Engineer: How does a small helical binder grip a mostly β-strand surface that mixes acidic side chains, hydrophobic patches and exposed backbone? The target is the glycine cleavage system protein GcvH from a Syntrophomonadaceae bacterium.

Target sequence: MSNKNYEFPSDLLYNRQNYWLKKTEGRVRVGLSDYGQNTVGDVLYLELGQEGQKLQQGEEFGSIEAGKWVGTLQAPIRGRIAAVHDELSGKPAAINNSPYQSGWLYEMDNVDESQLKGMMDVNEYRAWVQEQIKLEEQECQYNG

Starting minibinder, 63 residues: DLERLRAQLRFLHAIKRSLREMLREARGDPEASARIEAALAELAGIEKAHEQRMNREIRREAQ

The two are predicted to dock like this:
């Protein structure tokens, strides 16, 4: 696959489902990483949850329909949706074009911060992504 | 075809949105809430099966 250099801001936390998390003034903002948006492809349709919705870890908060993948979006952490990025449904390509700025998905409050200790910092996530790319290249070369 | 499957998925999402709205409105009525939750659970199964079908088709067309 393409040998693209992905961006990983150093002030974020990440997980293996390709979410980034940013802790801000009593809230956690959530979005899909640069690697994550590339993996799903061009986002065509997006459904997000609603303000006030309480989520357990792994619980569905939305749906994504993209060029390479369709599926549900599961919450990376437990909490309550404090805000949903409403404008994103009208411009879902922002997830692809600006994953860390205008492409954010939702914010949570009532987050127990102990959950953030299980997240990856940028160095851990970058290393994990490089491993995923190598596995993809090996699979492509083997099938090729 | 994938375009038709995408339209069907968007229809399922619209139904899911409507049921969630009805659930919020039924908050003071536990019997109504239970029926709506059951409908949402059935819809989730249909949605998952549809997504799996779509993902198989996406992979097939990429080959």
């Amino acid at each position: 696959m393409s040998n693209k250099n992905y961006e990983f801001p150093s002030d974020l936390l990440y997980n293996r489902q390709n979410y980034w998390l940013k802790k801000t003034e009593g809230r956690v903002r959530v979005g899909l990483s640069d690697y994550g948006q590339n993996t799903v492809g061009d986002v065509l349709y997006l459904e997000l949850g609603q303000e006030g919705q309480k989520l357990q870890q792994g619980e569905e908060f939305g749906s994504i329909e993209a060029g390479k993948w369709v599926g549900t979006l599961q919450a990376p952490i437990r909490g309550r949706i404090a805000a949903v990025h409403d404008e994103l449904s009208g411009k879902p390509a922002a997830i692809n074009n600006s994953p860390y700025q205008s492409g954010w998905l939702y914010e949570m409050d009532n987050v127990d911060e102990s959950q953030l200790k299980g997240m990856m910092d940028v160095n851990e996530y970058r290393a994990w992504v490089q491993e995923q790319i190598k596995l993809e290249e090996q699979e492509c070369q083997y099938n090729g | 075809d994938l375009e038709r499957l995408r339209a069907q998925l968007r229809f399922l999402h619209a139904i899911k949105r409507s049921l969630r709205e009805m659930l919020r409105e039924a908050r003071g009525d536990p019997e109504a809430s239970a029926r709506i939750e059951a409908a949402l659970a059935e819809l989730a199964g249909i949605e998952k099966a549809h997504e799996q079908r779509m993902n198989r088709e996406i992979r097939r067309e990429a080959q």

Analyst: Such a surface calls for matching both charge and shape. All structures and outcomes here are computed, with no affinity measurements behind them.

Engineer: The first trial is p.Arg10Tyr/p.His13Asn, in the binder's first helix. Arg10 lies against target Tyr45 and pairs with target Glu65, while His13 hydrogen-bonds to target Ser63. Is predicted binding likely to be reinforced?

Analyst: No, it is likely to be badly undermined, and no reliable pose emerges. Losing the charge pair may matter, but the two replacements can't be separated.

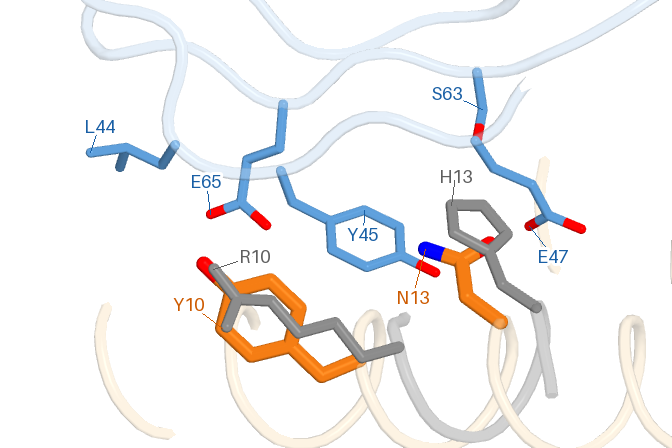
Close-up of p.Arg10Tyr/p.His13Asn near target Tyr45, Ser63 and Glu65, with old side chains gray, new ones orange and target residues blue. These views use one predicted model apiece and draw its polar contacts as dashes; some don't hold up in repeat predictions, and the text doesn't count them.

Engineer: In the second helix, Glu51 rests against target Val70 and Gly71, and Asn55 touches Val70 and hydrogen-bonds to its backbone. Is p.Glu51Arg/p.Asn55Gln predicted to bind better?

Analyst: No, far worse by prediction, with no dependable placement. Both side chains grow longer, perhaps too long for this close approach.

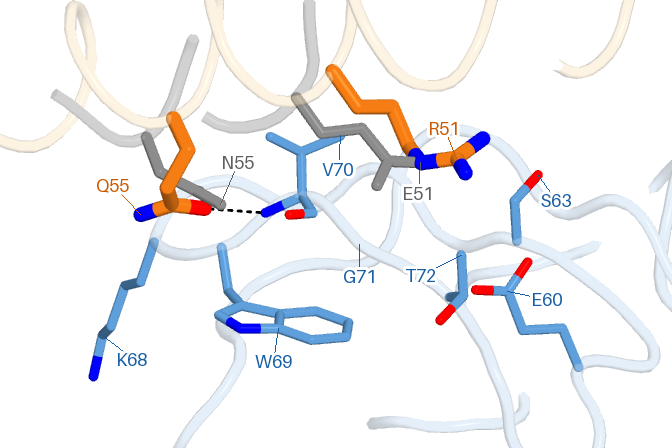
Close-up of p.Glu51Arg/p.Asn55Gln with target Trp69, Val70 and Gly71.

Engineer: Is p.Asn55Ser alone worth it, at that same contact with target Val70?

Analyst: Probably not; binding is predicted to fall sharply, and the pose becomes uncertain. Serine can hydrogen-bond, but may not reach the backbone as asparagine does.

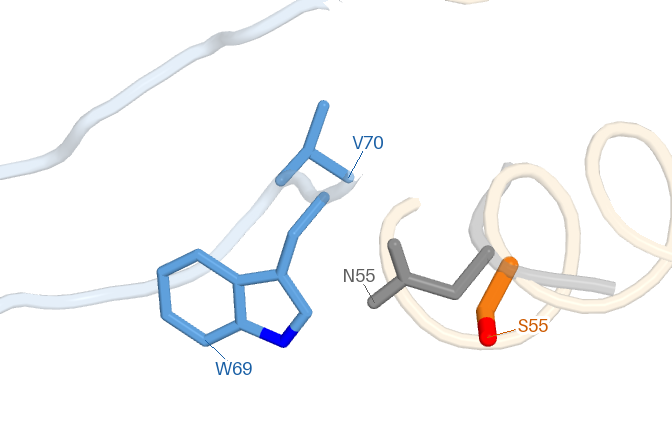
The p.Asn55Ser variant laid onto the earlier pose, beside target Trp69 and Val70.

Engineer: With p.Glu51Asp, which shortens the side chain against target Val70 and Gly71, would predicted binding be weaker or stronger?

Analyst: Stronger, by prediction, and this variant becomes the parent sequence, the design that further replacements build on. Asp51 keeps both contacts. Binder Leu9 gains contact with target Val70 and binder Lys16 bonds to target Ser63, while the binder's Arg10 loses target Tyr45 and its His13 loses the Ser63 bond. The shorter acid may let the helices settle differently.

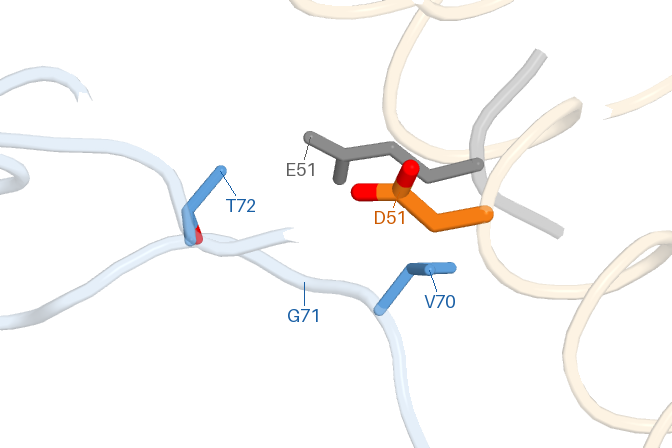
Close-up of p.Glu51Asp with target Val70, Gly71 and Thr72.

Engineer: Leu9, in the first helix, now touches target Glu65 and Val70. What would you anticipate from p.Leu9Ile?

Analyst: A decline in predicted binding, so the parent stays. Ile9 touches only Val70, and binder Arg17 loses its salt bridge to target Glu47. Branching nearer the backbone may limit its reach.

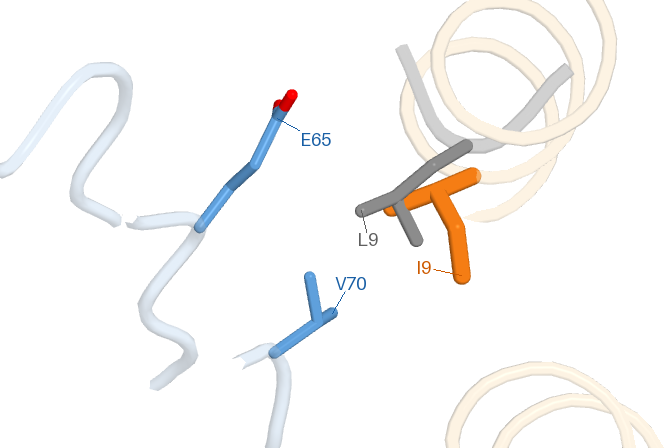
Close-up of p.Leu9Ile with target Glu65 and Val70.

Engineer: Binder Arg6 forms a salt bridge with target Glu65 and bonds to the backbone of target Ala66. Is p.Arg6Ala likely to reinforce the modelled interaction?

Analyst: No, it likely undermines it severely, leaving no trustworthy pose. A methyl group can supply neither interaction, which suggests arginine is an anchor.

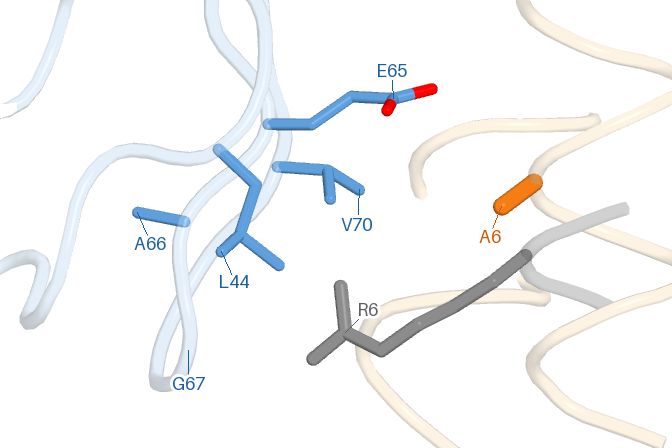
Close-up of p.Arg6Ala with target Glu65, Ala66 and Gly67.

Engineer: Ile58, late in the second helix, sits against the target's loop residues Lys68 and Trp69. Is p.Ile58Asp expected to bind better?

Analyst: No, the prediction is far worse, and the binder's position is unresolved. Despite the nearby lysine, this spot probably needs nonpolar contact, and partly burying a carboxylate is costly.

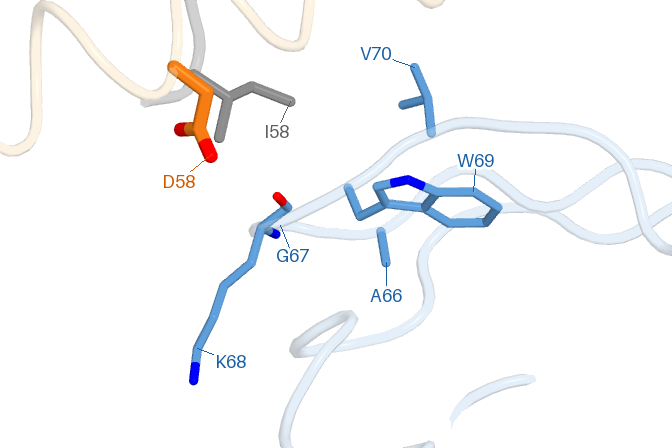
The p.Ile58Asp variant laid onto the earlier pose, beside target Lys68 and Trp69.

Engineer: The binder's Glu47 bonds to target Ser63 but lies near the like charge of target Glu60, and its Asp51 meets target Val70 and Gly71. Is p.Glu47Arg/p.Asp51Arg worth it?

Analyst: Probably not; a large loss of binding is predicted. The arginines keep the Ser63, Val70 and Gly71 contacts and the repulsion goes, but binder Leu9 loses target Val70 and binder Lys16 loses target Ser63. These contacts hardly explain so large a drop.

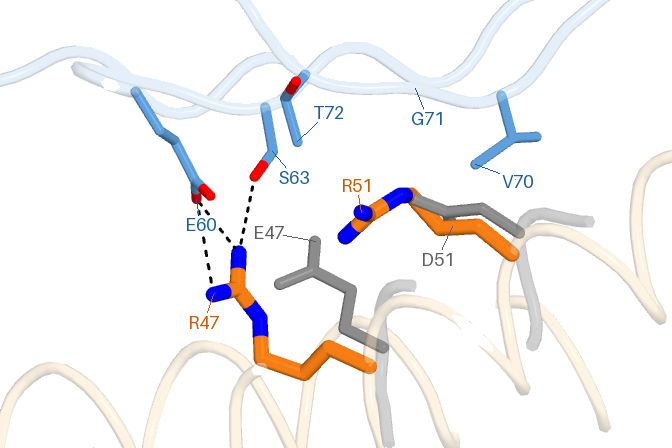
Close-up of p.Glu47Arg/p.Asp51Arg with target Glu60, Ser63, Val70 and Gly71.

Engineer: Binder Arg24 only grazes target Gln50, while Asn55 touches target Trp69 and bonds to the Val70 backbone. Is computed binding weaker or stronger with p.Arg24Tyr/p.Asn55Glu?

Analyst: Much weaker, most likely, with no credible docking. I suspect Glu55, since a carboxylate cannot donate a hydrogen bond as an amide can, but Tyr24 may contribute.

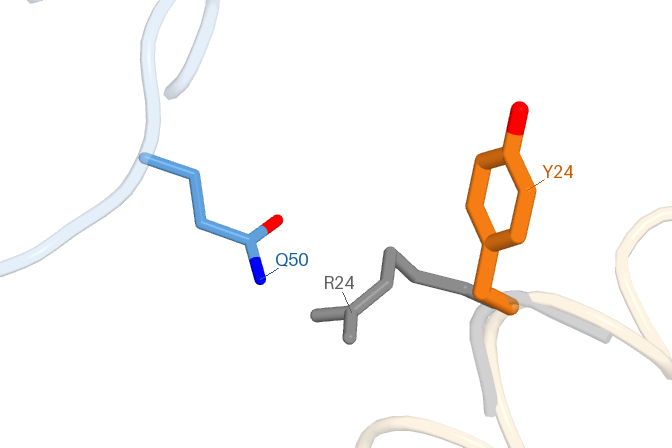
Close-up of p.Arg24Tyr near target Gln50, with the variant laid onto the earlier pose.

Engineer: Binder Leu9 contacts target Glu65 and Val70, and Arg17 bonds to target Tyr45 and pairs with target Glu47. What would you anticipate from p.Leu9Lys/p.Arg17Asn?

Analyst: An improvement in modelled binding, making this the new parent sequence. Yet Lys9 only brushes Glu65 and Val70, and Asn17 has no lasting contact. Binder Lys16 switches from target Ser63 to a salt bridge with target Glu47, and the binder's Arg6 and Met54 reach target Leu44 and Glu65, respectively. The binder's own Glu47 loses both its Ser63 bond and its repulsion with target Glu60. The gain may come from this rearrangement, and neither replacement can be credited alone.

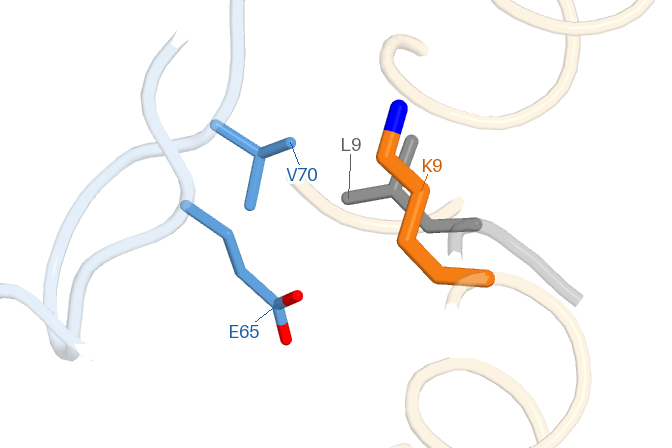
Close-up of p.Leu9Lys with target Glu65 and Val70.

Engineer: With binder Lys16 now paired to target Glu47, is p.Lys16Gln likely to reinforce predicted binding?

Analyst: No, it likely undermines it, so lysine stays. Gln16 makes no steady contact, and binder Arg20 also loses target Glu47, although binder His13 moves against it. Binder Arg6 loses its bond to target Gly67 too. Positive charge seems useful beside this acid.

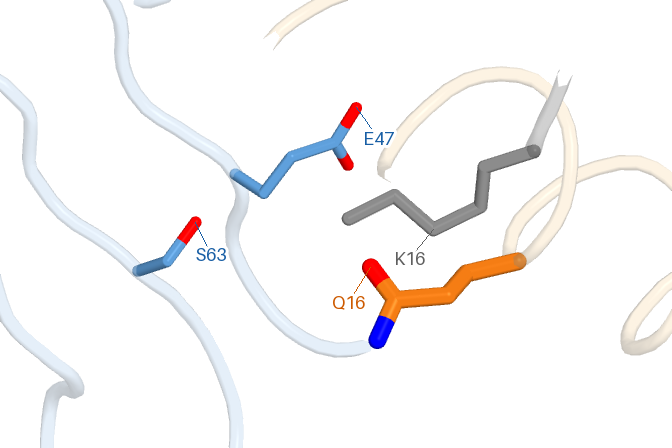
Close-up of p.Lys16Gln with target Glu47 and Ser63.

Engineer: Binder Lys9 makes only glancing contact with target Glu65 and Val70. Is p.Lys9Tyr expected to bind better?

Analyst: Yes, it is predicted to, and it becomes the parent sequence. Tyr9 nestles against target Tyr45, Glu65 and Val70. Binder Arg10 gains a salt bridge to Glu65 and a bond to the target's Leu44 backbone, and binder Asn17 bonds to Tyr45. The broad ring probably fills space that the aliphatic side chains leave open.

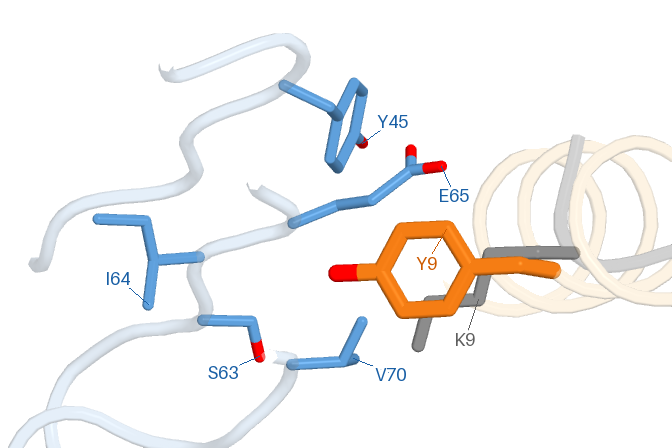
Close-up of p.Lys9Tyr with target Tyr45, Glu65 and Val70.

Engineer: In this parent, Arg6 pairs with target Glu65 and bonds to the backbone of target Ala66 and Gly67. Is p.Arg6Ala worth it here?

Analyst: Probably not; predicted binding again falls steeply, with no reliable pose. Tyr9 apparently cannot make up for the missing arginine.

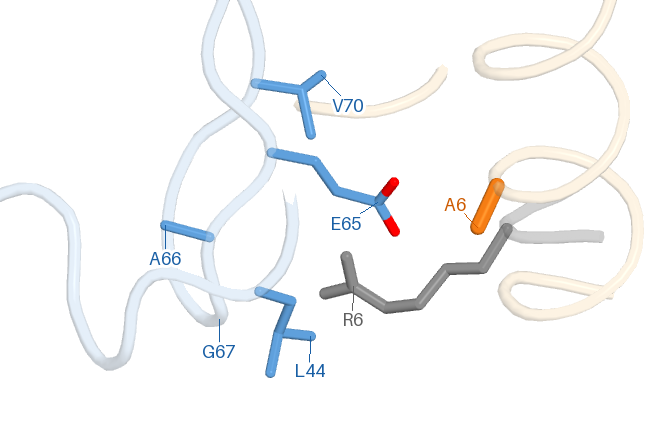
Close-up of p.Arg6Ala with target Leu44, Glu65, Ala66 and Gly67.

Engineer: Would p.Arg6Phe, putting a ring in place of those same polar contacts, make predicted binding weaker or stronger?

Analyst: Far weaker, most likely, and the complex is poorly defined. Bulk does not seem to substitute for charge and hydrogen-bond donors.

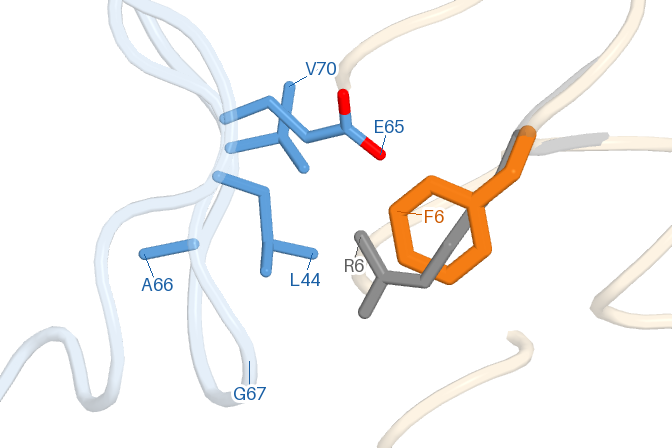
The p.Arg6Phe variant laid onto the earlier pose, near target Glu65, Ala66 and Gly67.

Engineer: And what would you anticipate from p.Arg6Ile, a branched side chain facing that target acid and backbone?

Analyst: A steep computed decline, again without a convincing pose. Small, aromatic and branched nonpolar side chains all fare alike, pointing to arginine's polar head as what matters.

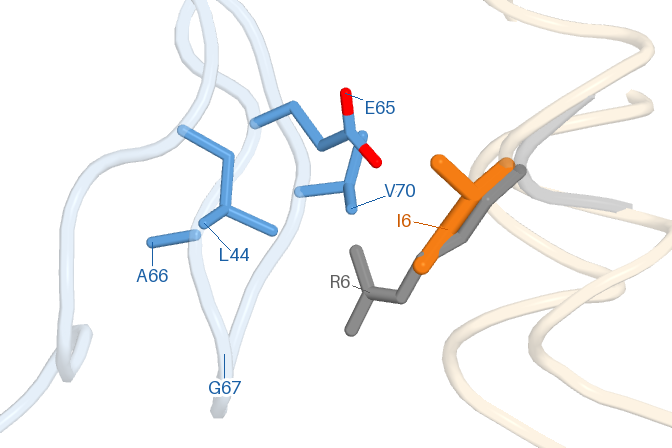
The p.Arg6Ile variant laid onto the earlier pose, near target Glu65, Ala66 and Gly67.

Engineer: Binder Gln52 has no steady target contact, and Asn55 still holds target Val70. Is p.Gln52Arg/p.Asn55Gln likely to reinforce modelled binding?

Analyst: No, it likely undermines it greatly, and placement is uncertain. Glutamine keeps the amide but adds a carbon, possibly spoiling the backbone bond. An effect of Arg52 can't be excluded.

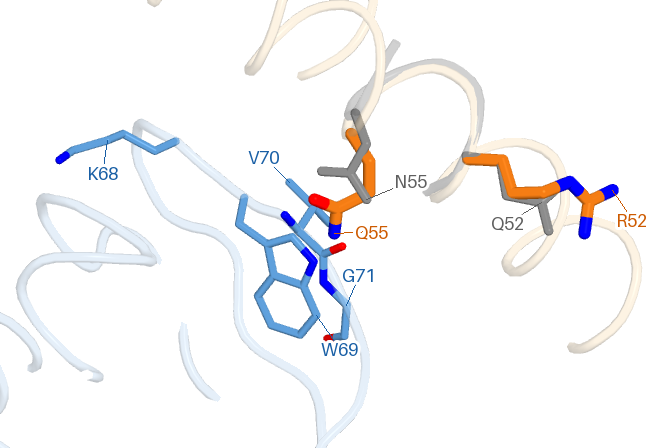
The p.Gln52Arg/p.Asn55Gln variant laid onto the earlier pose, near target Trp69 and Val70.

Engineer: Binder Asp51 and Asn55 both touch target Val70, Asn55 also through its backbone bond. Is p.Asp51Val/p.Asn55Glu predicted to bind better?

Analyst: No, far worse in the prediction, with no settled pose. Val51 isn't tested alone, but every variant lacking Asn55 drops sharply, suggesting that its length and amide both matter.

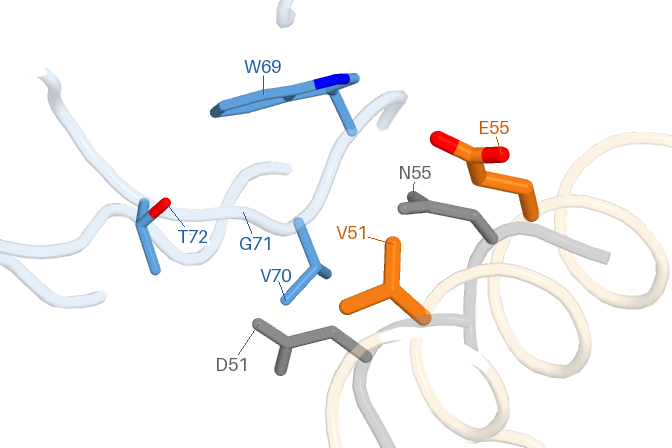
Close-up of p.Asp51Val/p.Asn55Glu with target Trp69, Val70 and Gly71.

Engineer: Met54, in the second helix, also leans on target Val70. Is p.Met54Trp worth it?

Analyst: Probably not; a large fall in binding is expected, and no clear pose emerges. A rigid indole may be too bulky where flexible methionine fits.

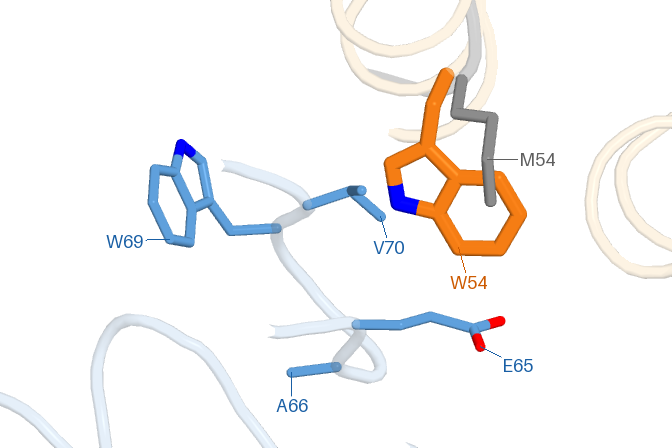
The p.Met54Trp variant laid onto the earlier pose, near target Glu65, Trp69 and Val70.

Engineer: Which design comes out best overall?

Analyst: The one carrying p.Leu9Tyr/p.Arg17Asn/p.Glu51Asp relative to the start. It is predicted to bind far better, with a confidently modelled interface.

Final sequence: DLERLRAQYRFLHAIKNSLREMLREARGDPEASARIEAALAELAGIEKAHDQRMNREIRREAQ

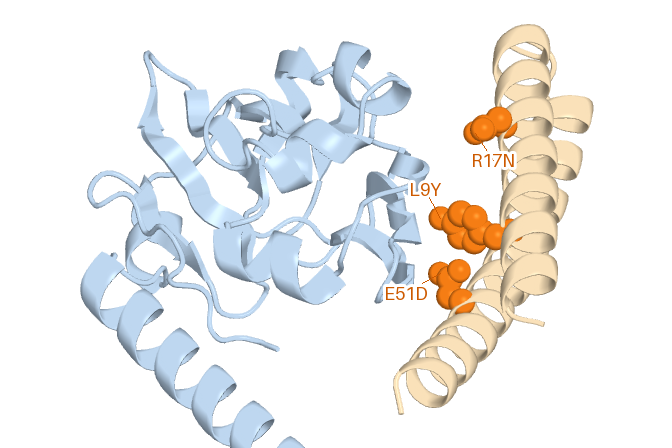
The whole final complex, with the target pale blue, the binder pale orange and side chains that differ from the start as orange spheres.

Engineer: So what does this target want from a binder?

Analyst: On the first helix, the predictions favor Arg6 against target Glu65 and the Ala66 and Gly67 backbone, with Arg10 sharing that acid. They favor a broad ring, Tyr9, spanning target Tyr45, Glu65 and Val70. Target Glu47 is met by the binder's positive Lys16 and Arg20 and polar His13 and Asn17, though only Lys16 is tested alone.

On the second helix, they favor a close fit around target Val70: short Asp51, flexible Met54 and Asn55 bonding to the backbone, followed by nonpolar Ile58 against target Lys68 and Trp69. They argue against nonpolar residues at binder position 6, isoleucine at 9, losing the charge at 16, tryptophan at 54, replacing Asn55, an acid at 58, and arginines together at 47 and 51.